Minibinder design against a bacterial response regulatory domain

The target is a bacterial response regulatory domain-containing protein.

Target sequence: MEKPIRILAVDDEESFTFFVKLNLESNTMHDFKILTANRGEEGLKMAKIYKPDLILLDVMMPDMSGAEVAEELLLDDRTKNIPIIFITALVKRDEVKNDSGTVGGREFMAKPVSKEELVKRIETTLHLNQG

Starting binder sequence: GFEAKLEALKAEYKKILDEYMETAKKPDSPAKTATLKDQARRTNKNIAKLKKLKAEVQNSPNPGSPESLLLVKRITLYIDMAMILLIIINVALQ

All structures and binding changes here are computed predictions, not measurements.

The first variant swaps binder Lys73 to Glu, Leu77 to Arg and Asn90 to Tyr, all in the third helix. Lys73 rests on target Leu74, Leu77 sits against target Ala70, Glu71 and Arg106, and Asn90 grazes target Glu95. Under these swaps, predicted affinity drops sharply. No reliable bound structure emerges. Arg77 would bring a positive charge into a partly nonpolar site beside target Arg106, which may be costly.

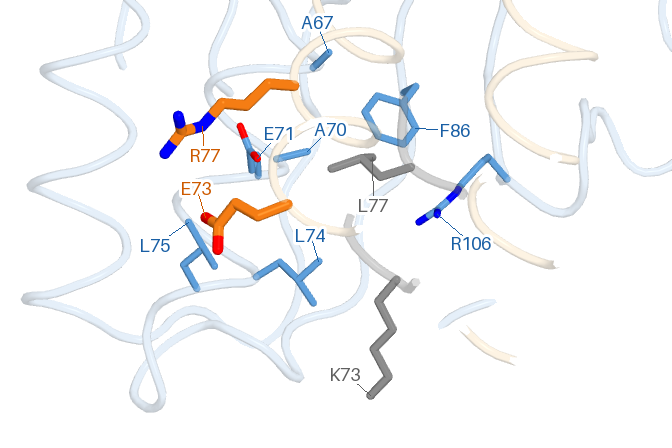
Leu77 to Arg and Lys73 to Glu near target Ala70, Leu74 and Arg106, with old side chains gray, new ones orange and target residues blue. Each close-up shows one of several predicted models, with close polar atoms joined by dashes; the discussion ignores those that don't recur across predictions.

From the same starting contacts, the next variant swaps Lys73 to Pro, Leu77 to Trp and Asn90 to Gly. When these are introduced, predicted binding improves, and this becomes the working design. Trp77 spreads across target Ala70, Leu74, Ile84, Phe86 and Arg106, while Pro73 only brushes target Leu74 and Gly90 has no stable partner. The binder shifts, losing the salt bridges of Lys45 and Lys49, but its first helix now engages: Lys10 pairs with target Glu71 and Tyr13 meets target Ala67. Either the broader nonpolar contact or the new placement could explain the gain.

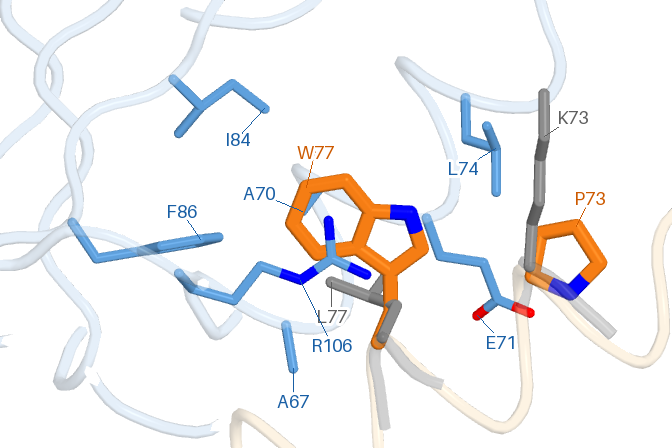
Leu77 to Trp and Lys73 to Pro beside target Leu74, Ile84, Phe86 and Arg106.

Next come Tyr13 to Ile, Trp77 to Pro and Val91 to Leu. Tyr13 touches target Ala67, Trp77 covers the patch around target Phe86, and Val91 meets target Leu90 and Lys92. If these swaps are made, binding is likely to be much poorer. The complex cannot be placed with confidence. Proline plausibly both empties the patch and distorts the helix.

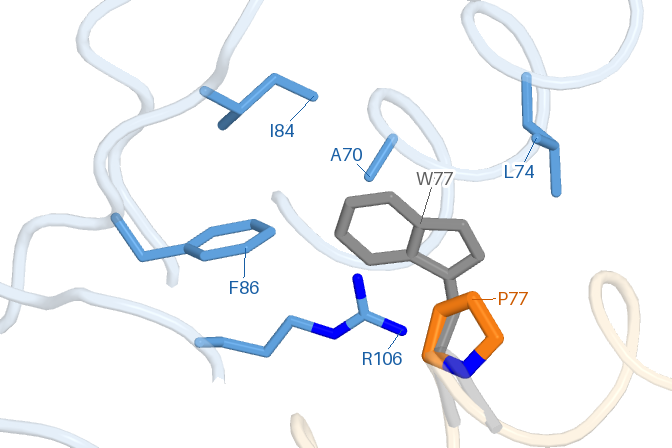
Trp77 to Pro with target Ala70, Leu74, Phe86 and Arg106.

In the first helix, Tyr13 goes to Phe, Leu17 to Ala and Asp18 to Glu. The old residues touch target Ala67, Met60 and, lightly, Pro62, respectively. Under this set, computed affinity falls steeply, leaving no dependable binding mode. Alanine may be too short to cover the target methionine, though the other swaps could contribute.

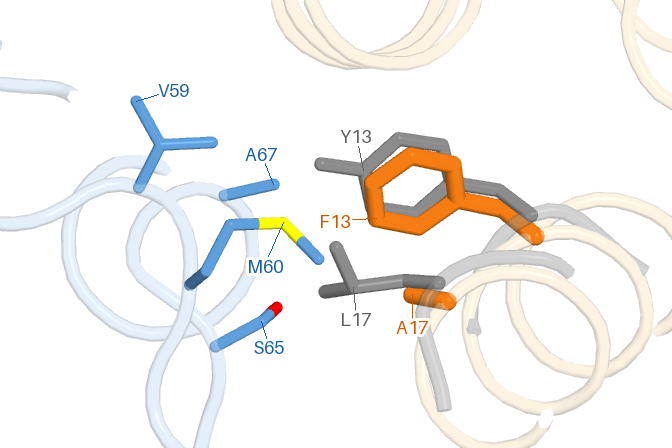
Tyr13 to Phe and Leu17 to Ala near target Met60 and Ala67.

Another variant changes Tyr13 to Gln and Asp18 to Arg, at the same contacts, and Ile84 to Val, where the binder leans on target Val103. When these enter the working design, predicted binding declines greatly. The bound arrangement is uncertain. Losing an aromatic ring and shortening isoleucine both remove nonpolar surface, a possible cause.

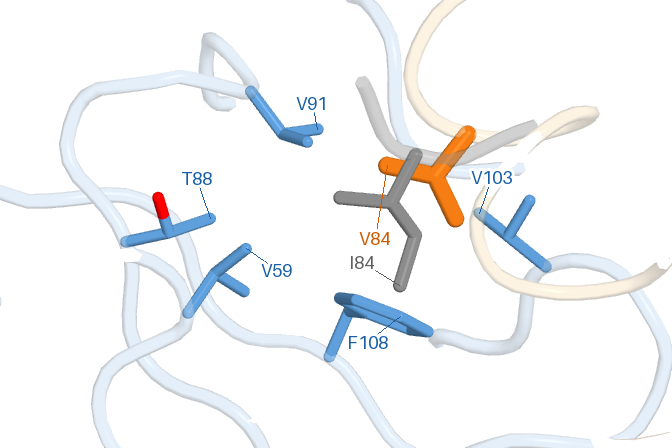
Ile84 to Val among target Val59, Val91 and Val103.

Lys14, hydrogen-bonded to the backbone of target Pro62, now goes to Arg. With it come Pro73 to Lys, at the edge of target Leu74, and Trp77 to Leu, on the patch around target Phe86. If these swaps are made, binding is likely to be much better, and the variant becomes the working design. Arg14 forms a salt bridge with target Glu68. Lys73 and Leu77 regain their original contacts, and binder Met81 reaches target Val59. The new charge pair and the removal of a proline from the helix may both help.

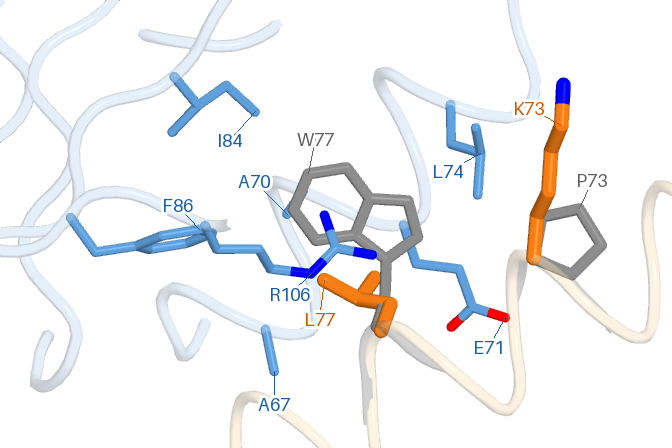
Trp77 to Leu and Pro73 to Lys facing target Ala70, Glu71, Leu74 and Arg106.

The following swaps are Lys73 to Gln, Leu77 to Tyr and Met83 to Pro. Lys73 lies on target Leu74, Leu77 in its site by target Ala70, and Met83 on target Val103. Under these, modelled affinity moves far downward. Gln73 keeps its contact and Tyr77 reaches target Phe86, but Pro83 has no lasting partner. The binder shifts, pulling Tyr13 off target Ala67 and Tyr20 and Met21 off target Met60. Tyr77 contacts much the same patch as Trp77 did, so the mid-helix proline is a likelier cause.

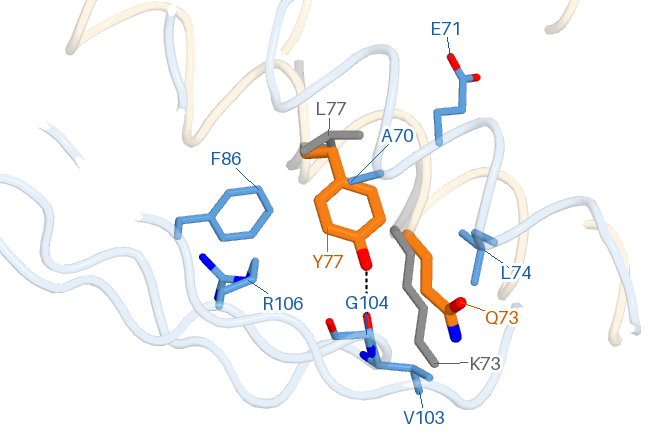
Leu77 to Tyr and Lys73 to Gln with target Ala70, Leu74, Phe86 and Arg106.

Met21 to Arg, Tyr78 to Phe and Val91 to Ser are tried together. Met21 touches target Met60, Tyr78 lies over target Ala67 and hydrogen-bonds to target Glu71, and Val91 meets target Leu90. When they are introduced, predicted binding holds steady, and the working design stays. Phe78 keeps the ring contacts without the hydrogen bond, Arg21 spans target Met60 and Pro62, and Ser91 adds a hydrogen bond to the backbone of target Val91. The tyrosine hydroxyl seems dispensable, unless the gains mask its loss.

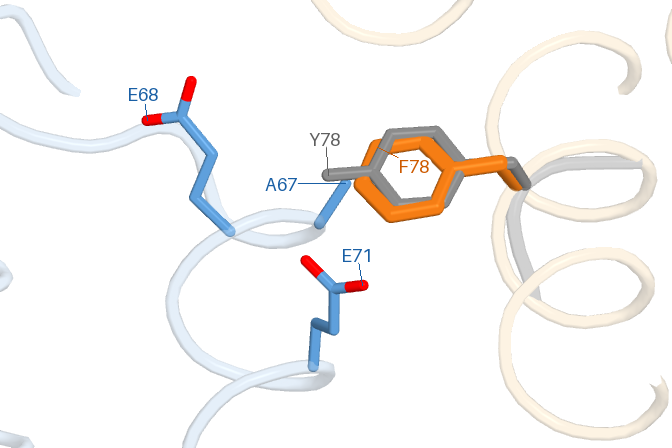
Tyr78 to Phe beside target Ala67, Glu68 and Glu71.

The next variant swaps Asp28 to Glu, Leu77 to Phe and Met81 to Arg. Asp28 is a loop residue without a steady partner, Leu77 adjoins target Ala70, and Met81 nestles against target Val59, Ala67 and Phe86. If these are made, binding is likely to be far weaker. No trustworthy complex is predicted. Burying arginine's charge in the nonpolar site of Met81 is the most plausible problem.

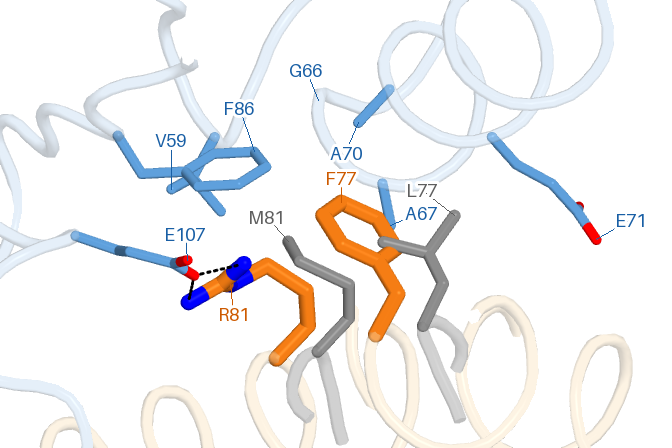
Leu77 to Phe and Met81 to Arg near target Val59, Ala67, Ala70 and Phe86.

Leu70 to Gly and Arg74 to Gln alter two binder residues touching target Leu75, with Arg74 also salt-bridged to target Glu71. They come with Gln94 to His at the free tail. Under these swaps, predicted affinity falls a long way. Gly70 hardly reaches target Leu75, Gln74 keeps contact but loses the charge pairing, and His94 skims target Lys92. Binder Lys73 also leaves target Leu74. The lost salt bridge and a helix loosened by glycine may share the blame.

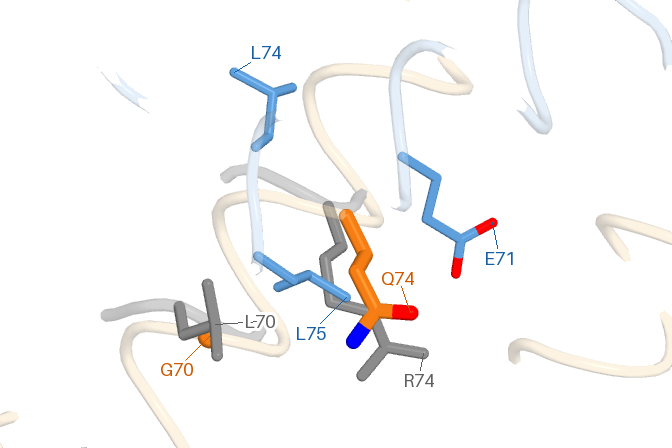
Arg74 to Gln and Leu70 to Gly with target Glu71, Leu74 and Leu75.

Tyr13 to Phe is then combined with Ile84 to Phe and Ile88 to Thr. Tyr13 sits on target Ala67, Ile84 on target Val103, and Ile88 on target Met60, Thr88 and Leu90. When these are introduced, computed binding declines sharply. Phe84 touches a wider area, including target Phe108, and Thr88 hydrogen-bonds to the backbone of target Leu90 but leaves Met60. Phe13 only grazes target Ala67, while binder Met81 and Met83 lose target Val59 and Val103. The bulky ring may prop the helix away from its neighboring contacts.

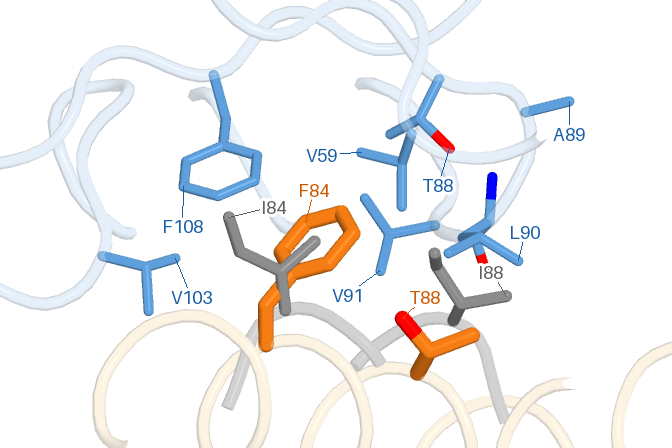
Ile84 to Phe and Ile88 to Thr among target Thr88, Leu90, Val103 and Phe108.

Leu17 to Ile and Ile88 to Leu reshape two binder residues on target Met60, while Leu77 to Asp changes the one between target Glu71 and Arg106. If all three are made, binding is likely to be much worse. The prediction settles on no clear placement. Aspartate would remove nonpolar contact and put an acid near target Glu71, probably a greater disturbance than the other swaps.

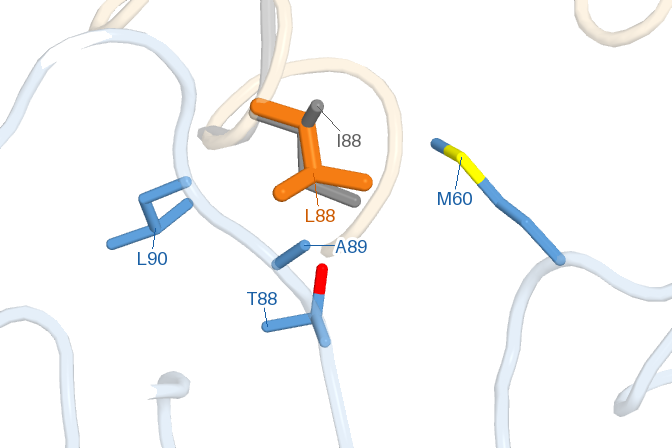
Ile88 to Leu beside target Met60, Thr88 and Leu90.

Next are Asp28 to Arg in the unengaged loop, Leu70 to Glu against target Leu75, and Tyr78 to Trp over target Ala67 and Glu71. Under these swaps, predicted affinity is about the same, and the working design is kept. Trp78 preserves the hydrogen bond to target Glu71 and adds contact with Glu68. Glu70 still touches target Leu75 and Arg28 brushes target Lys92, though binder Lys73 loses target Leu74. Position 78 appears to accept different aromatic rings.

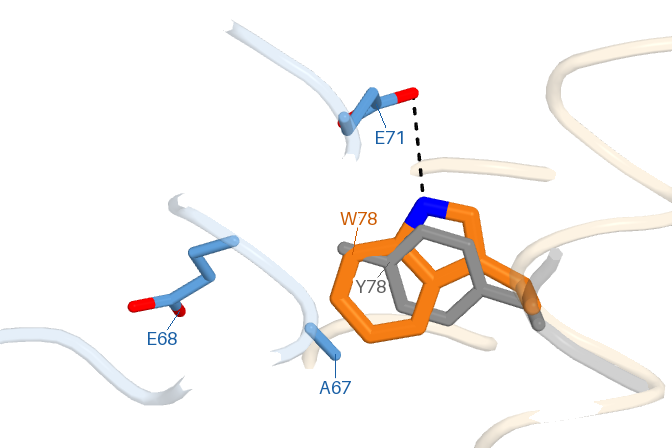
Tyr78 to Trp with target Ala67, Glu68 and Glu71.

A further variant swaps Ala24 to Asp, Leu70 to Tyr and Val91 to Ile. Ala24 lightly touches target Val91, Leu70 meets target Leu75, and binder Val91 meets target Leu90. When these are introduced, predicted binding declines. Tyr70 and Ile91 keep the same partners and Asp24 loses only a faint contact, so the contacts do not explain the drop.

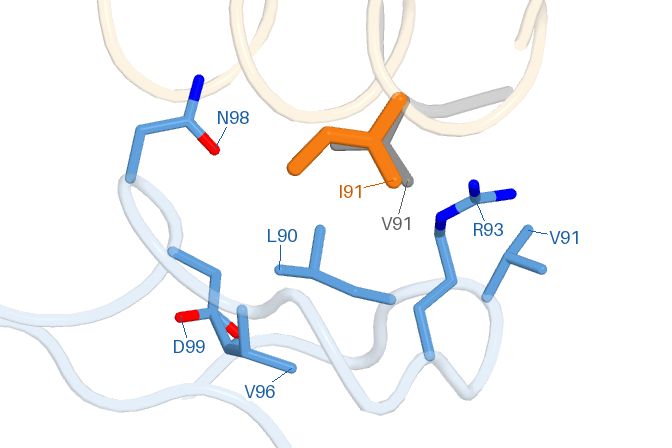
Binder Val91 to Ile near target Leu90, Val91 and Val96.

Ala24, at the fringe of target Val91, next goes to Val, along with Leu77 to Glu and Asp80 to Leu. Both Leu77 and Asp80 touch target Arg106, the latter through a salt bridge. If these swaps are made, binding is likely to be far poorer. No convincing complex results. The swaps remove a charge pair and place an acid near target Glu71, either of which could hurt.

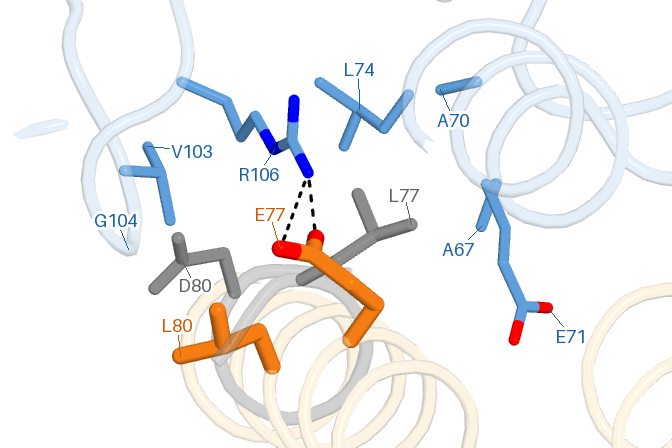
Leu77 to Glu and Asp80 to Leu around target Ala70, Glu71 and Arg106.

Arg14 to Leu comes with Leu77 to Gln and Gln94 to Arg. Arg14 pairs with target Glu68, Leu77 contacts target Ala70, Glu71 and Arg106, and Gln94 has no regular partner. Under this combination, modelled affinity drops heavily, and the binder's position is unresolved. Leucine cannot form the salt bridge, and glutamine probably suits the nonpolar part of its site poorly.

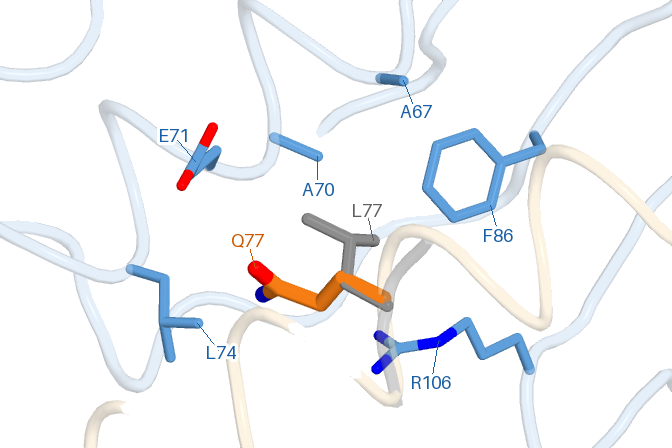
Leu77 to Gln beside target Ala70, Glu71, Phe86 and Arg106.

Tyr13 to His, Ile84 to Thr and Val91 to Ala replace the binder residues on target Ala67, Val103 and Leu90, respectively. When they are introduced, predicted binding declines steeply. His13 only skims target Ser65 and Ala67, Thr84 moves to target Arg106, and Ala91 just reaches target Val96. Binder Lys73, Met81 and Met83 also lose contacts. The smaller side chains seem to loosen the nonpolar fit across the interface.

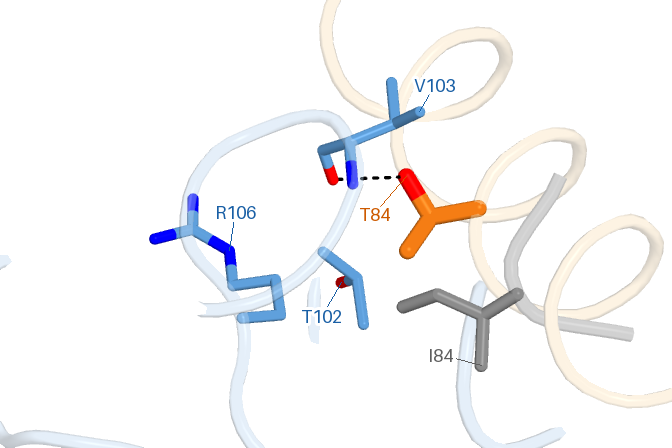
Ile84 to Thr near target Thr102, Val103 and Arg106.

The best design overall is the working design, which differs from the start only by Lys14 to Arg and Asn90 to Gly. It is predicted to bind far better, with a confidently modelled interface, though neither swap is tested alone.

Final binder sequence: GFEAKLEALKAEYRKILDEYMETAKKPDSPAKTATLKDQARRTNKNIAKLKKLKAEVQNSPNPGSPESLLLVKRITLYIDMAMILLIIIGVALQ

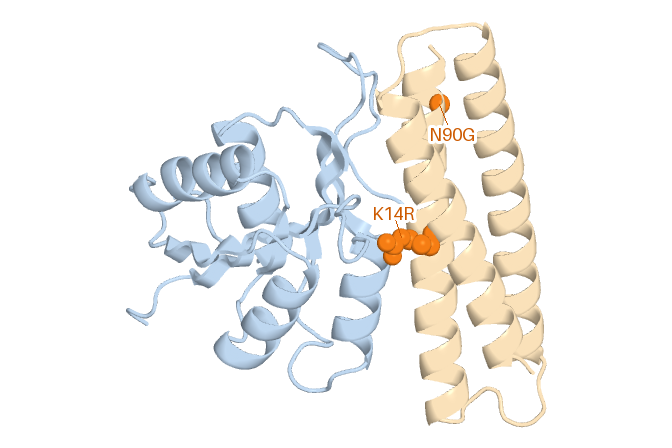
The final complex, with the target pale blue, the binder pale orange and side chains that differ from the start as orange spheres.

The predictions favor a binder that lays two helices on this target, with nonpolar contacts flanked by charge pairs. Binder Leu77 and Met81 cover the area around target Ala67, Ala70 and Phe86, while Met83 and Ile84 hold target Val103. Binder Leu17, Tyr20, Met21 and Ile88 surround target Met60, and Tyr13 rests on target Ala67. Positive side chains at binder positions 10, 14 and 74 suit target Glu68 and Glu71, and binder Asp80 suits target Arg106. Position 78 accepts Tyr, Phe or Trp, and positions 21, 70 and 91 tolerate some polar residues.

Since swaps always come in groups, the cautions are inferences. The predictions favor keeping Tyr13, Ile84 and the salt bridges, and avoiding charged or strongly polar side chains at 77, charge at 81, and proline in the middle of the third helix.